The target is a bacterial DUF6883 domain-containing protein.

Target sequence: MRLPHGDQAIVEMVKLQEYCLSPTHPRGRHKARVFAAVLGITADNAEILRDALLRAALAGDAILTSQDAFGQRYVIDFQMQGPRGTAIVRSAWIVRTGEHIPRLTSCYVR

Starting antibody Fv, with heavy (HC) and light (LC) chains each numbered sequentially: VH: QITLKESGPTLVKPTQTLTLTCTVSGFSLTKDNVHWIRQPPGKALEWLGVITVRGITFYNAAFMSRLTITKDNSKNQVVLTMNNMDPVDTATYYCARSEEDDGVLDYWGQGTLVTVSS VL: DIQMTQSPSSLSASVGDRVTITCKASQDLLEKFAWYQQKPGKAPKLLIYDAEYRDTGVPDRFSGSGYGTDFTFTISSLQPEDIATYFCQQALTASATFGQGTKLEIK

Backbone model:
């Protein structure tokens, strides 16, 4: 299905630069290593990933994975090309309780 | 340098209200969630509830009639209030952090043992 | 409600042994799964997140695997300091649900 209000999706650059692409984040560093090695994406060129995530939120196939007290959670898998190559990226999204706009929570190379 | 510390009374009487404070450092309550978990002596971990970055609370259904979690972002404090304490509520009480929108509890306080007895 | 079935409830092993602990979830968790160590008298400590990744400072003898509903935690070569209770946790939702724990003892 389509991500609800996917045309209004929020991808915070700080989420990418300080978590998903951060070589020093306690949990994000493993994601960052694979993004750099496979796609050539780092915190320095994070805009490439943000733009791909926004395209996936608009047109990708979203799967509802859970509904809980925090909101509705979705995953979208999509193919993207980066400076070093092509890979499938899994993106995780939330529509928080009391809101209607999806926000990126995490992403990583599959 | 991320820390959480529980403080409050270690002994309460049956029927009294328990109030515990979690004081946090090294992160902002506007960016990360705080959970309360307890552990009766020799028993499993029991999740009690969470207060989110936005101040929304969610409670374990088994305890929700007796629990209130509040926070003061400027004081870096999260407060657990649990009414009508009973001897079976004797446990070590922990606060723990999760990142926004994440279920993993990556930093825990040292815990405080609360004994409920006459 | 997500239910977690952890086994075994207790385990005795010798130094150098390979130790395996399992958890089964009542619902598909994808990779959103964590393992904790709790040494006697101490708070739980995160060991493994997203089913397979070690947290900072966790020795490489600790590993996790699994996806969906079946998750496994392994200590490749048991050390004396590994005496602890180990807990699994579903991390898919904000309502943390823990397994009952596995008490690990050294023979």
């Amino acid at each position: 299905m389509r991500l609800p209000h996917g045309d209004q999706a929020i991808v915070e650059m700080v989420k990418l630069q300080e978590y998903c692409l951060s070589p020093t984040h306690p949990r994000g560093r493993h994601k960052a290593r694979v993004f750099a090695a496979v796609l050539g994406i780092t915190a320095d060129n994070a805009e490439i990933l943000r733009d791909a995530l926004l395209r996936a939120a608009l047109a990708g196939d979203a799967i509802l994975t859970s509904q809980d007290a925090f909101g509705q959670r979705y995953v979208i898998d999509f193919q993207m090309q980066g400076p070093r190559g092509t890979a499938i990226v899994r993106s995780a999204w939330i529509v928080r309780t009391g809101e209607h706009i999806p926000r990126l929570t995490s992403c990583y190379v599959r | 340098q991320i820390t959480l510390k529980e403080s409050g009374p270690t002994l309460v009487k049956p029927t009294q209200t328990l109030t515990l404070t979690c004081t946090v450092s090294g992160f902002s309550l506007t960016k990360d969630n705080v959970h309360w978990i307890r552990q009766p002596p020799g028993k499993a971990l029991e999740w009690l509830g969470v207060i989110t970055v936005r101040g929304i609370t969610f409670y374990n259904a088994a305890f929700m009639s007796r629990l209130t979690i509040t926070k003061d972002n400027s004081k870096n404090q999260v407060v657990l209030t649990m009414n009508n304490m009973d001897p079976v509520d004797t446990a070590t009480y922990y606060c723990a952090r999760s990142e926004e929108d994440d279920g993993v509890l990556d930093y825990w306080g040292q815990g405080t043992l609360v004994t409920v007895s006459s | 409600d997500i239910q977690m079935t952890q086994s075994p409830s207790s385990l005795s092993a010798s130094v150098g042994d390979r130790v395996t602990i399992t958890c089964k979830a009542s619902q598909d968790l994808l990779e959103k799964f964590a393992w904790y160590q709790q040494k006697p008298g101490k708070a739980p400590k995160l060991l493994i997140y997203d089913a397979e990744y070690r947290d900072t400072g966790v020795p490489d003898r600790f590993s996790g695997s699994g996806y969906g509903t079946d998750f496994t935690f392994t200590i490749s070569s048991l050390q004396p300091e590994d005496i602890a209770t180990y807990f699994c946790q579903q991390a898919l939702t904000a309502s943390a649900t823990f397994g009952q724990g596995t008490k690990l003892e050294i023979k």

All structures and binding changes described here were predicted by computation, and none was observed experimentally.

## Trial 1: HC R54Y and LC D55M

Applied to the starting design, which served as the first template, HC R54Y and LC D55M were predicted to disfavor binding. HC Arg54, in CDR-H2, had formed a salt bridge with target Glu99 and a hydrogen bond to the backbone of target Thr97. LC Asp55, in CDR-L2, had no steady partner. The variant could not be placed reliably, so loss of the arginine's charge pairing was only a plausible cause.

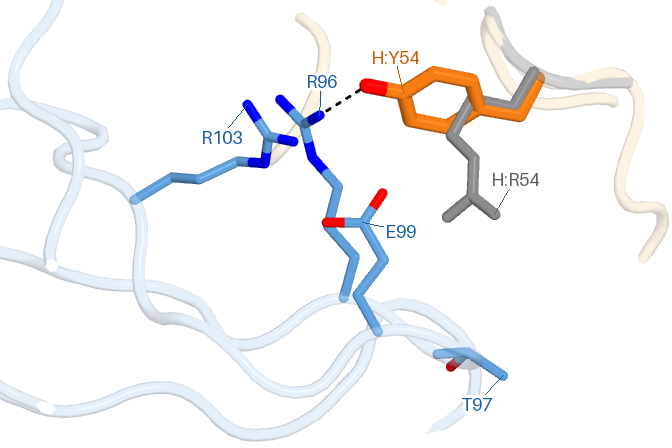
HC R54Y, with the old side chain in gray, the new one in orange, and target Arg96, Thr97, Glu99 and Arg103 in blue. These views use one predicted model apiece and draw its polar contacts as dashes; the text follows the consensus of the predictions, so the two can differ.

## Trial 2: LC E31H

LC E31H was computed to be unfavorable for binding. The CDR-L1 glutamate had lain against target Tyr108 and hydrogen-bonded to it. No dependable structure emerged for the variant, but a shorter, mostly neutral imidazole may have been a poor substitute for a flexible carboxylate beside the phenol.

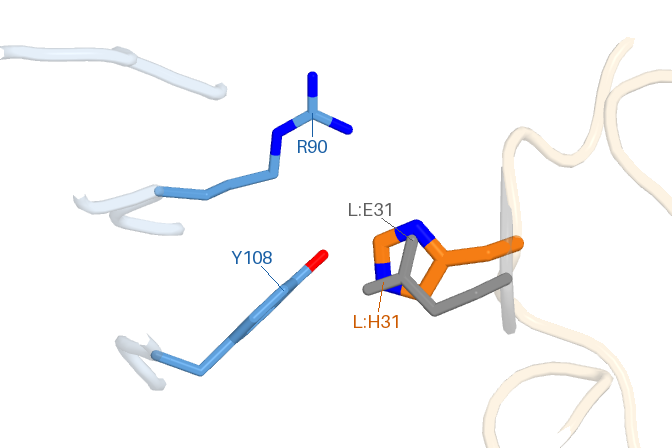
LC E31H with target Arg90 and Tyr108.

## Trial 3: LC D50Q

LC D50Q was expected to weaken binding. In the template, this CDR-L2 aspartate formed a salt bridge with target Lys31, a helix residue. Glutamine is polar but longer and uncharged, so the result suggested that the lysine needed an acidic partner, although the new geometry remained uncertain.

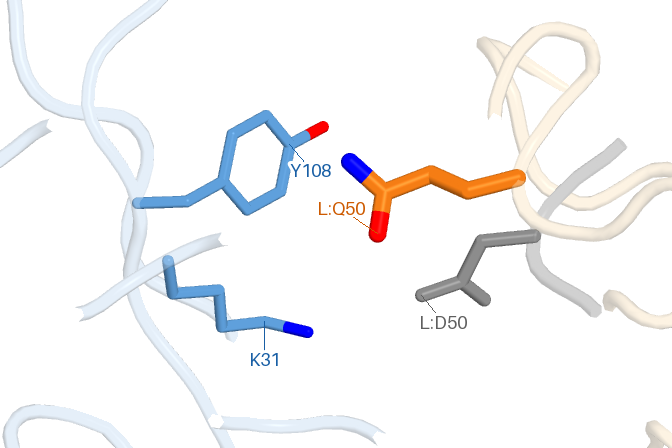
LC D50Q with target Lys31 and Tyr108.

## Trial 4: LC T93N

In the calculations, LC T93N appeared to be neutral, and the template was kept. Threonine and asparagine both rested against target Asp68 from CDR-L3. One small polar residue apparently served this contact about as well as the other.

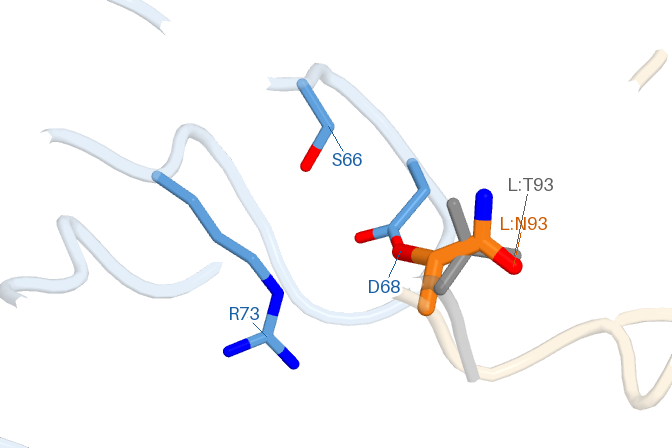
LC T93N with target Ser66, Asp68 and Arg73.

## Trial 5: HC E100P, LC Y49R and LC Y53L

The predicted effect of HC E100P, LC Y49R and LC Y53L on binding was detrimental. HC Glu100, in CDR-H3, had paired with target Arg96. The framework residue LC Tyr49 had packed against target Arg27 and hydrogen-bonded to its backbone and to target His30, which LC Tyr53 of CDR-L2 also touched.

The variant's binding mode was unresolved. Removing an acid, adding a cation near target Arg27 and giving up aromatic rings could each have contributed.

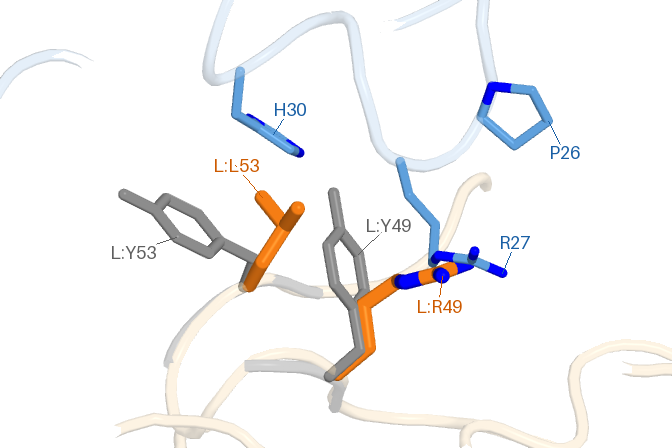
LC Y49R and Y53L, laid onto the template's pose, with target Pro26, Arg27 and His30.

## Trial 6: HC D101P and LC E31Y

Applied to the template, HC D101P and LC E31Y disfavored modelled binding. HC Asp101, in CDR-H3, had formed a salt bridge with target Arg96, packed against target Ile94 and Thr105, and made a backbone hydrogen bond to target Arg73. Proline removes the charge and restricts the loop, while the LC edit again replaced the acidic partner of target Tyr108. The new contacts could not be established, and either edit may have been responsible.

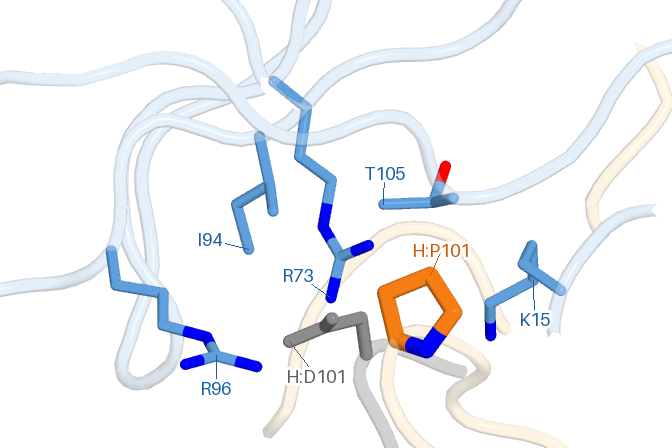
HC D101P with target Lys15, Arg73, Ile94, Arg96 and Thr105.

## Trial 7: LC Y49W

LC Y49W was predicted to be neutral for binding and was not adopted. Tryptophan packed against target Arg27 and His30 without the tyrosine's hydrogen bonds, and elsewhere HC Arg54 came to rest on target Arg96. Either those bonds mattered little or the added packing made up for them, which suggested that an aromatic face was the main requirement here.

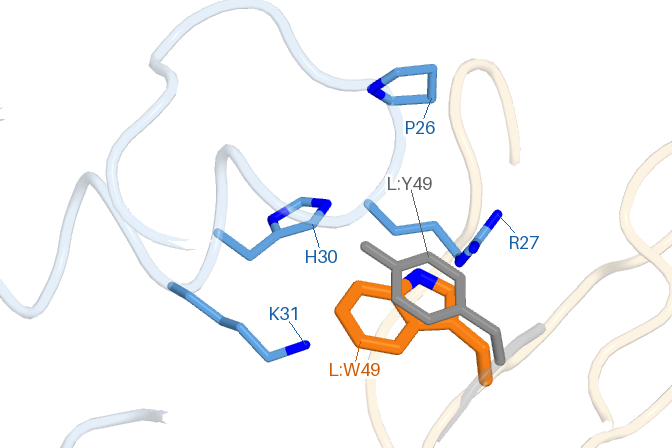
LC Y49W with target Pro26, Arg27, His30 and Lys31.

## Trial 8: LC L92W

LC L92W was expected to leave binding much as it was, so the template stood. The CDR-L3 leucine had touched target Ser66 and hydrogen-bonded through its backbone to target Arg73. Tryptophan kept these contacts, added hydrogen bonds to target Thr65 and Ser66, and packed against target Thr65 and Arg73. The contacts did not explain why this richer network brought no advantage.

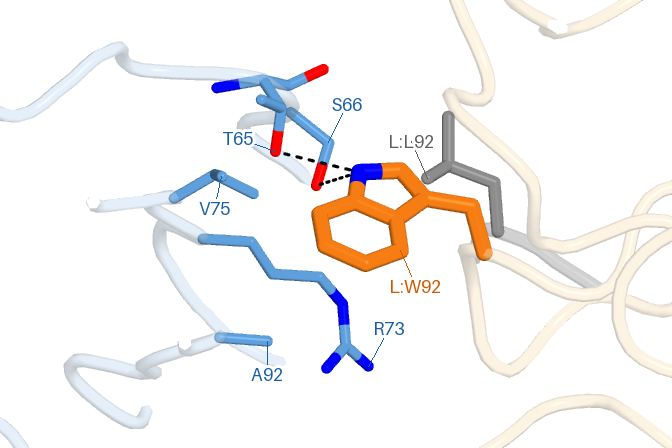
LC L92W with target Thr65, Ser66, Arg73 and Val75.

## Trial 9: HC T57S and HC V104Y

HC T57S and HC V104Y appeared to boost computed binding greatly, and the variant became the template. Neither original residue had a steady target contact. HC Ser57, in CDR-H2, only grazed target Phe70, whereas HC Tyr104, in CDR-H3, packed against target Arg27. HC Asp101 also switched its salt bridge from target Arg96 to target Lys15 and let go of target Arg73 and Ile94.

An aromatic ring offers a broad surface to an arginine, and target Arg27 was already held by HC Glu99, HC Asp102 and HC Asp106. The tyrosine was therefore the likelier contributor, though it was never tested alone.

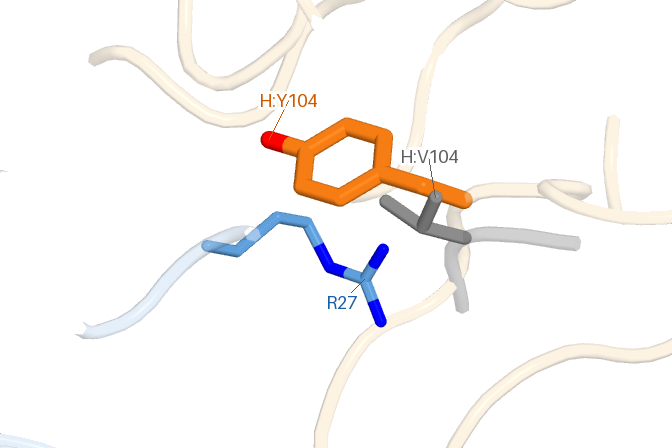
HC V104Y with target Arg27.

## Trial 10: HC D101S, LC L30F and LC Y49R

The modelled effect of HC D101S, LC L30F and LC Y49R on binding was severely detrimental. The original residues had supplied, respectively, the salt bridge to target Lys15, a CDR-L1 contact with target Thr65, and the ring beside target Arg27 and His30. No trustworthy arrangement was found for the variant. Removing an acid while adding an arginine probably suited this basic surface poorly, and the bulkier phenylalanine may have added to the cost.

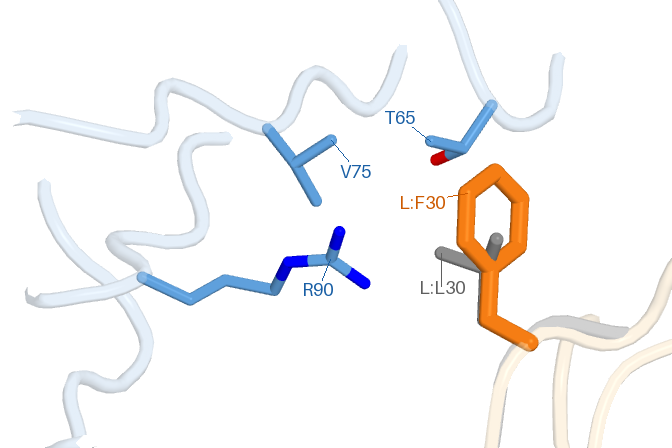
LC L30F, laid onto the template's pose, with target Thr65, Val75 and Arg90.

## Trial 11: HC D102E

Introduced into the template, HC D102E was predicted to disfavor binding. The CDR-H3 aspartate had both packed against target Arg27 and formed a salt bridge with it. Glutamate kept the bridge and reached target Tyr19 with a hydrogen bond, but lost the packing, while LC Thr93 regained contact with target Asp68. Since the charge was unchanged, the closer fit of the shorter acid seemed to matter more than the added contacts.

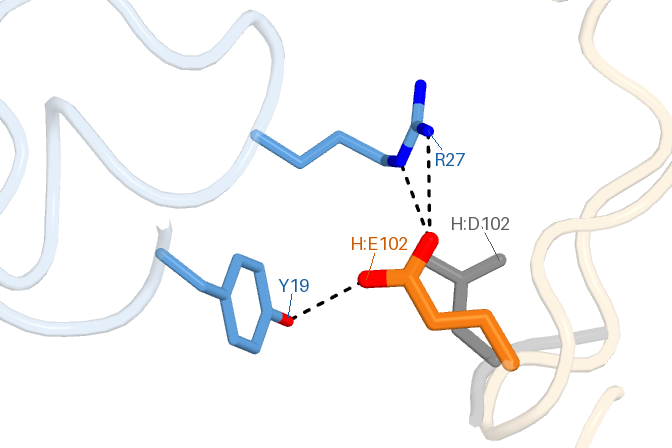
HC D102E with target Tyr19 and Arg27.

## Trial 12: HC E100Y and HC D101Q

HC E100Y and HC D101Q were computed to be highly unfavorable for binding. Their positions kept the same partners, target Arg96 and Lys15 respectively, but each salt bridge became a hydrogen bond from a neutral side chain. The glutamine packed against target Lys15 and Tyr19 instead of target Thr105, and HC Arg54 lost its packing on target Arg96. The pair of edits suggested that hydrogen bonding could not replace negative charge in this part of CDR-H3.

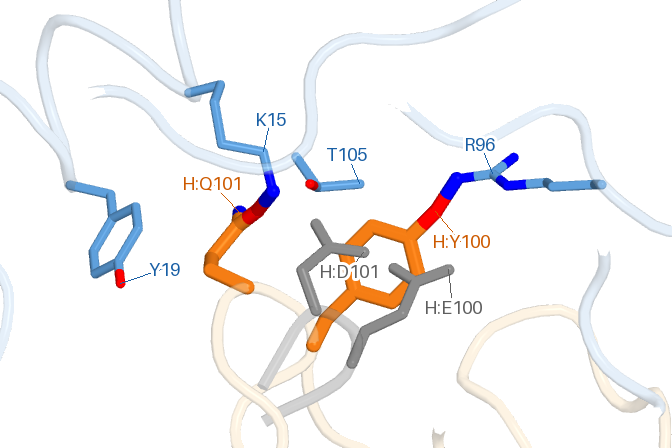
HC E100Y and D101Q with target Lys15, Tyr19, Arg96 and Thr105.

## Trial 13: HC I56K, LC L30I and LC A94G

HC I56K, LC L30I and LC A94G were expected to improve binding, and all entered the template. In CDR-H2, HC Ile56 had touched target Phe70, whereas the lysine found no steady partner. LC Ile30 preserved the contact with target Thr65. In CDR-L3, LC Gly94 kept the backbone hydrogen bond to target Asp68 but lost the alanine's packing against target Phe70. These changes, mostly losses, did not account for the gain.

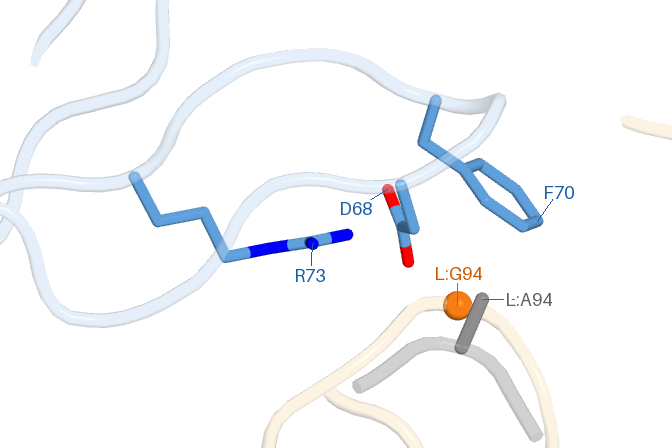
LC A94G with target Asp68, Phe70 and Arg73.

## Trial 14: HC E99L, HC D101W and LC L92Y

In the model, HC E99L, HC D101W and LC L92Y appeared to compromise binding. HC Leu99, in CDR-H3, touched target Pro26 in place of the glutamate's bonds to target His25 and Arg27. HC Trp101 lay against target Val14, Lys15 and Tyr19 with no salt bridge, and the neighboring HC Glu100 lost its bridge to target Arg96.

LC Tyr92 hydrogen-bonded to target Thr65, amid shifts that brought LC Lys32 near the like-charged target Lys31. On balance, new nonpolar contact seemed unable to repay the lost ion pairs.

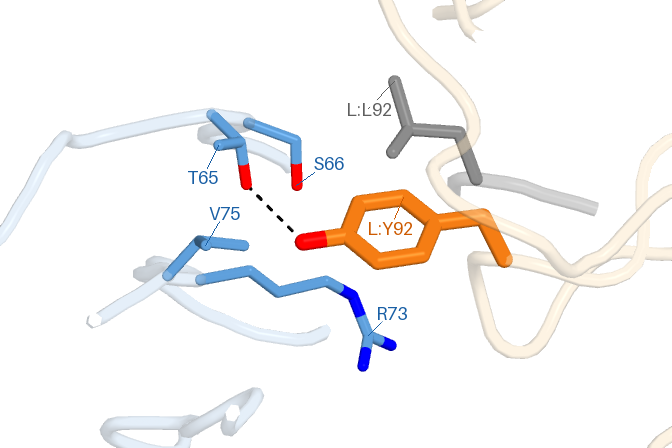
LC L92Y with target Thr65, Ser66, Arg73 and Val75.

## Trial 15: LC I30L

The predicted effect of LC I30L on binding was favorable, and the starting leucine returned to the template. Isoleucine had packed against target Thr65, whereas leucine only brushed target Thr65, Val75 and Arg90. LC Leu92 gained a backbone hydrogen bond to target Arg73 as LC Gly94 lost its own to target Asp68. Leucine, which branches farther from the backbone, may have let the loops settle more comfortably. The result also implied that the gain in trial 13 had come from the other edits.

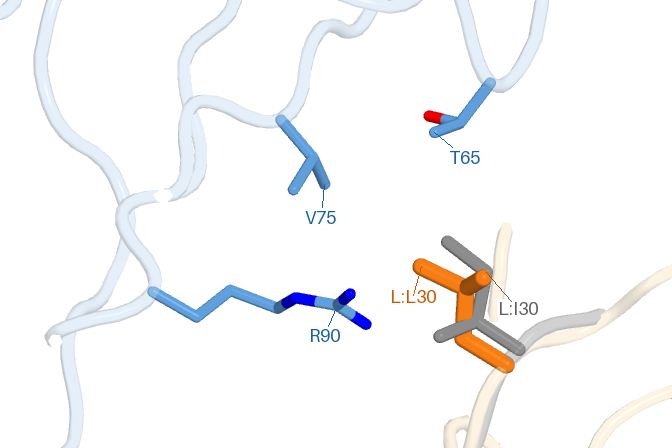
LC I30L with target Thr65, Val75 and Arg90.

## Trial 16: HC D101K and LC L92D

Applied to the template, HC D101K and LC L92D strongly disfavored predicted binding. The first reversed the charge that had paired with target Lys15, and the second put a carboxylate where leucine had rested on target Ser66. The complex could not be modelled with confidence. Repulsion from the target lysine was a reasonable inference, though burying the new acid may also have been costly.

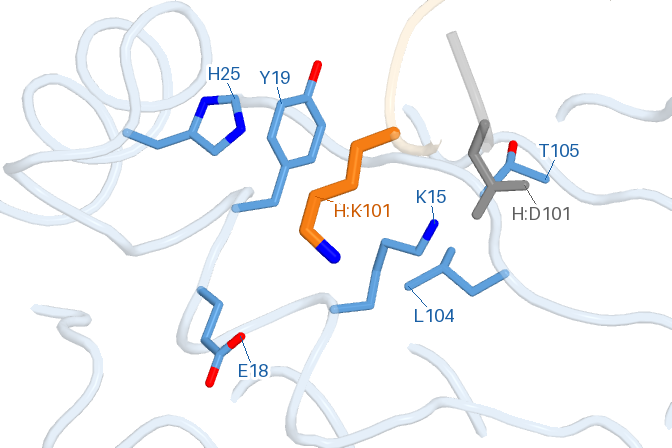
HC D101K with target Lys15, Glu18, Tyr19, His25 and Thr105.

## Trial 17: HC T52N and LC G94A

HC T52N and LC G94A were computed to be favorable for binding and were carried forward. HC Thr52, in CDR-H2, had no steady contact in the template, whereas asparagine packed against target Phe70. The restored LC Ala94 met the same ring, which glycine had only skimmed, and recovered the backbone hydrogen bond to target Asp68.

HC Phe58 also gained contact with target Asp68, and the backbone bond of LC Leu92 moved from target Arg73 to target Ser66. Tighter enclosure of target Phe70 was a plausible explanation, with the credit undivided between the edits.

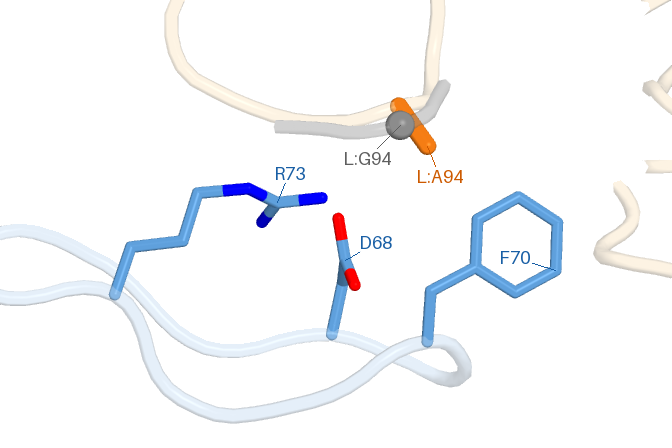
LC G94A with target Asp68, Phe70 and Arg73.

## Trial 18: HC R54D, LC L30Q and LC Y53T

HC R54D, LC L30Q and LC Y53T were expected to weaken binding greatly. HC Arg54 had packed against target Arg96 despite their like charges, and the complementary but shorter aspartate scarcely reached it. LC Gln30 gained a hydrogen bond to target Arg90, but LC Thr53 lost the tyrosine's contact with target His30.

LC Tyr49 also lost its hydrogen bond to that histidine, and LC Glu31 its packing on target Tyr108. This widespread loosening probably outweighed the new polar contact.

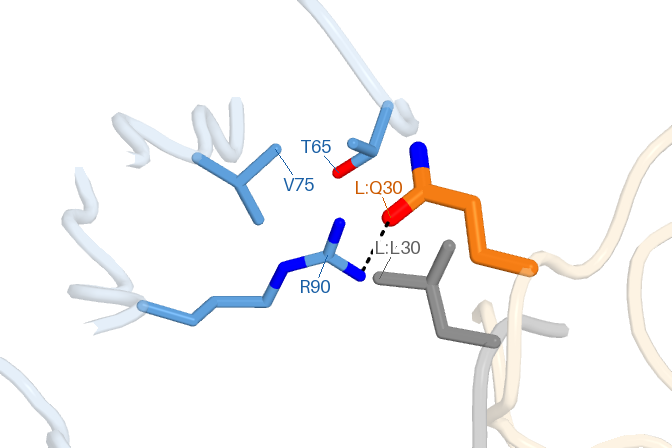
LC L30Q with target Thr65, Val75 and Arg90.

## The final design

The template from trial 17 was the best overall, with predicted binding far better than that of the start. It carried HC T52N, I56K, T57S and V104Y, while the LC had returned to its starting sequence.

Final sequence: VH: QITLKESGPTLVKPTQTLTLTCTVSGFSLTKDNVHWIRQPPGKALEWLGVINVRGKSFYNAAFMSRLTITKDNSKNQVVLTMNNMDPVDTATYYCARSEEDDGYLDYWGQGTLVTVSS VL: DIQMTQSPSSLSASVGDRVTITCKASQDLLEKFAWYQQKPGKAPKLLIYDAEYRDTGVPDRFSGSGYGTDFTFTISSLQPEDIATYFCQQALTASATFGQGTKLEIK

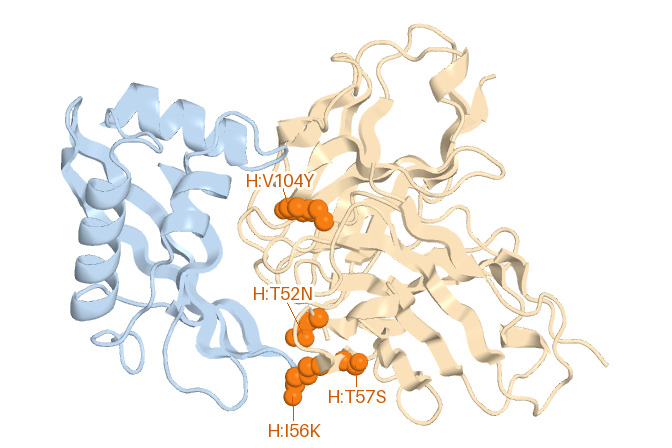
The final complex, with the target in pale blue, the binder in pale orange, and side chains that differ from the start as orange spheres.

## What the target wants

The predictions favored an acidic CDR-H3 facing the target's basic residues. HC Glu99, HC Asp102 and HC Asp106 paired with target Arg27, HC Glu100 with target Arg96, and HC Asp101 with target Lys15. Single edits supported aspartate over glutamate at HC 102, and keeping LC Asp50 and LC Glu31 opposite target Lys31 and Tyr108.

They also favored aromatic surfaces around target Arg27 and His30, supplied by HC Tyr104, LC Tyr53 and either tyrosine or tryptophan at LC 49. In the best design, target Phe70 was enclosed by HC Val50, HC Asn52, HC Phe58, LC Ala94 and HC Lys56, which by then reached the ring. Leucine was preferred to isoleucine at LC 30.

The changes to avoid, by these predictions, were neutralizing or reversing the interface acids, placing arginine at LC 49, and giving up LC Tyr53 or HC Arg54, although much of that evidence came from combined edits. Every variant that replaced HC Asp101 fared worse, always alongside other changes, and extra hydrogen bonds or bulk did not in themselves improve predicted binding.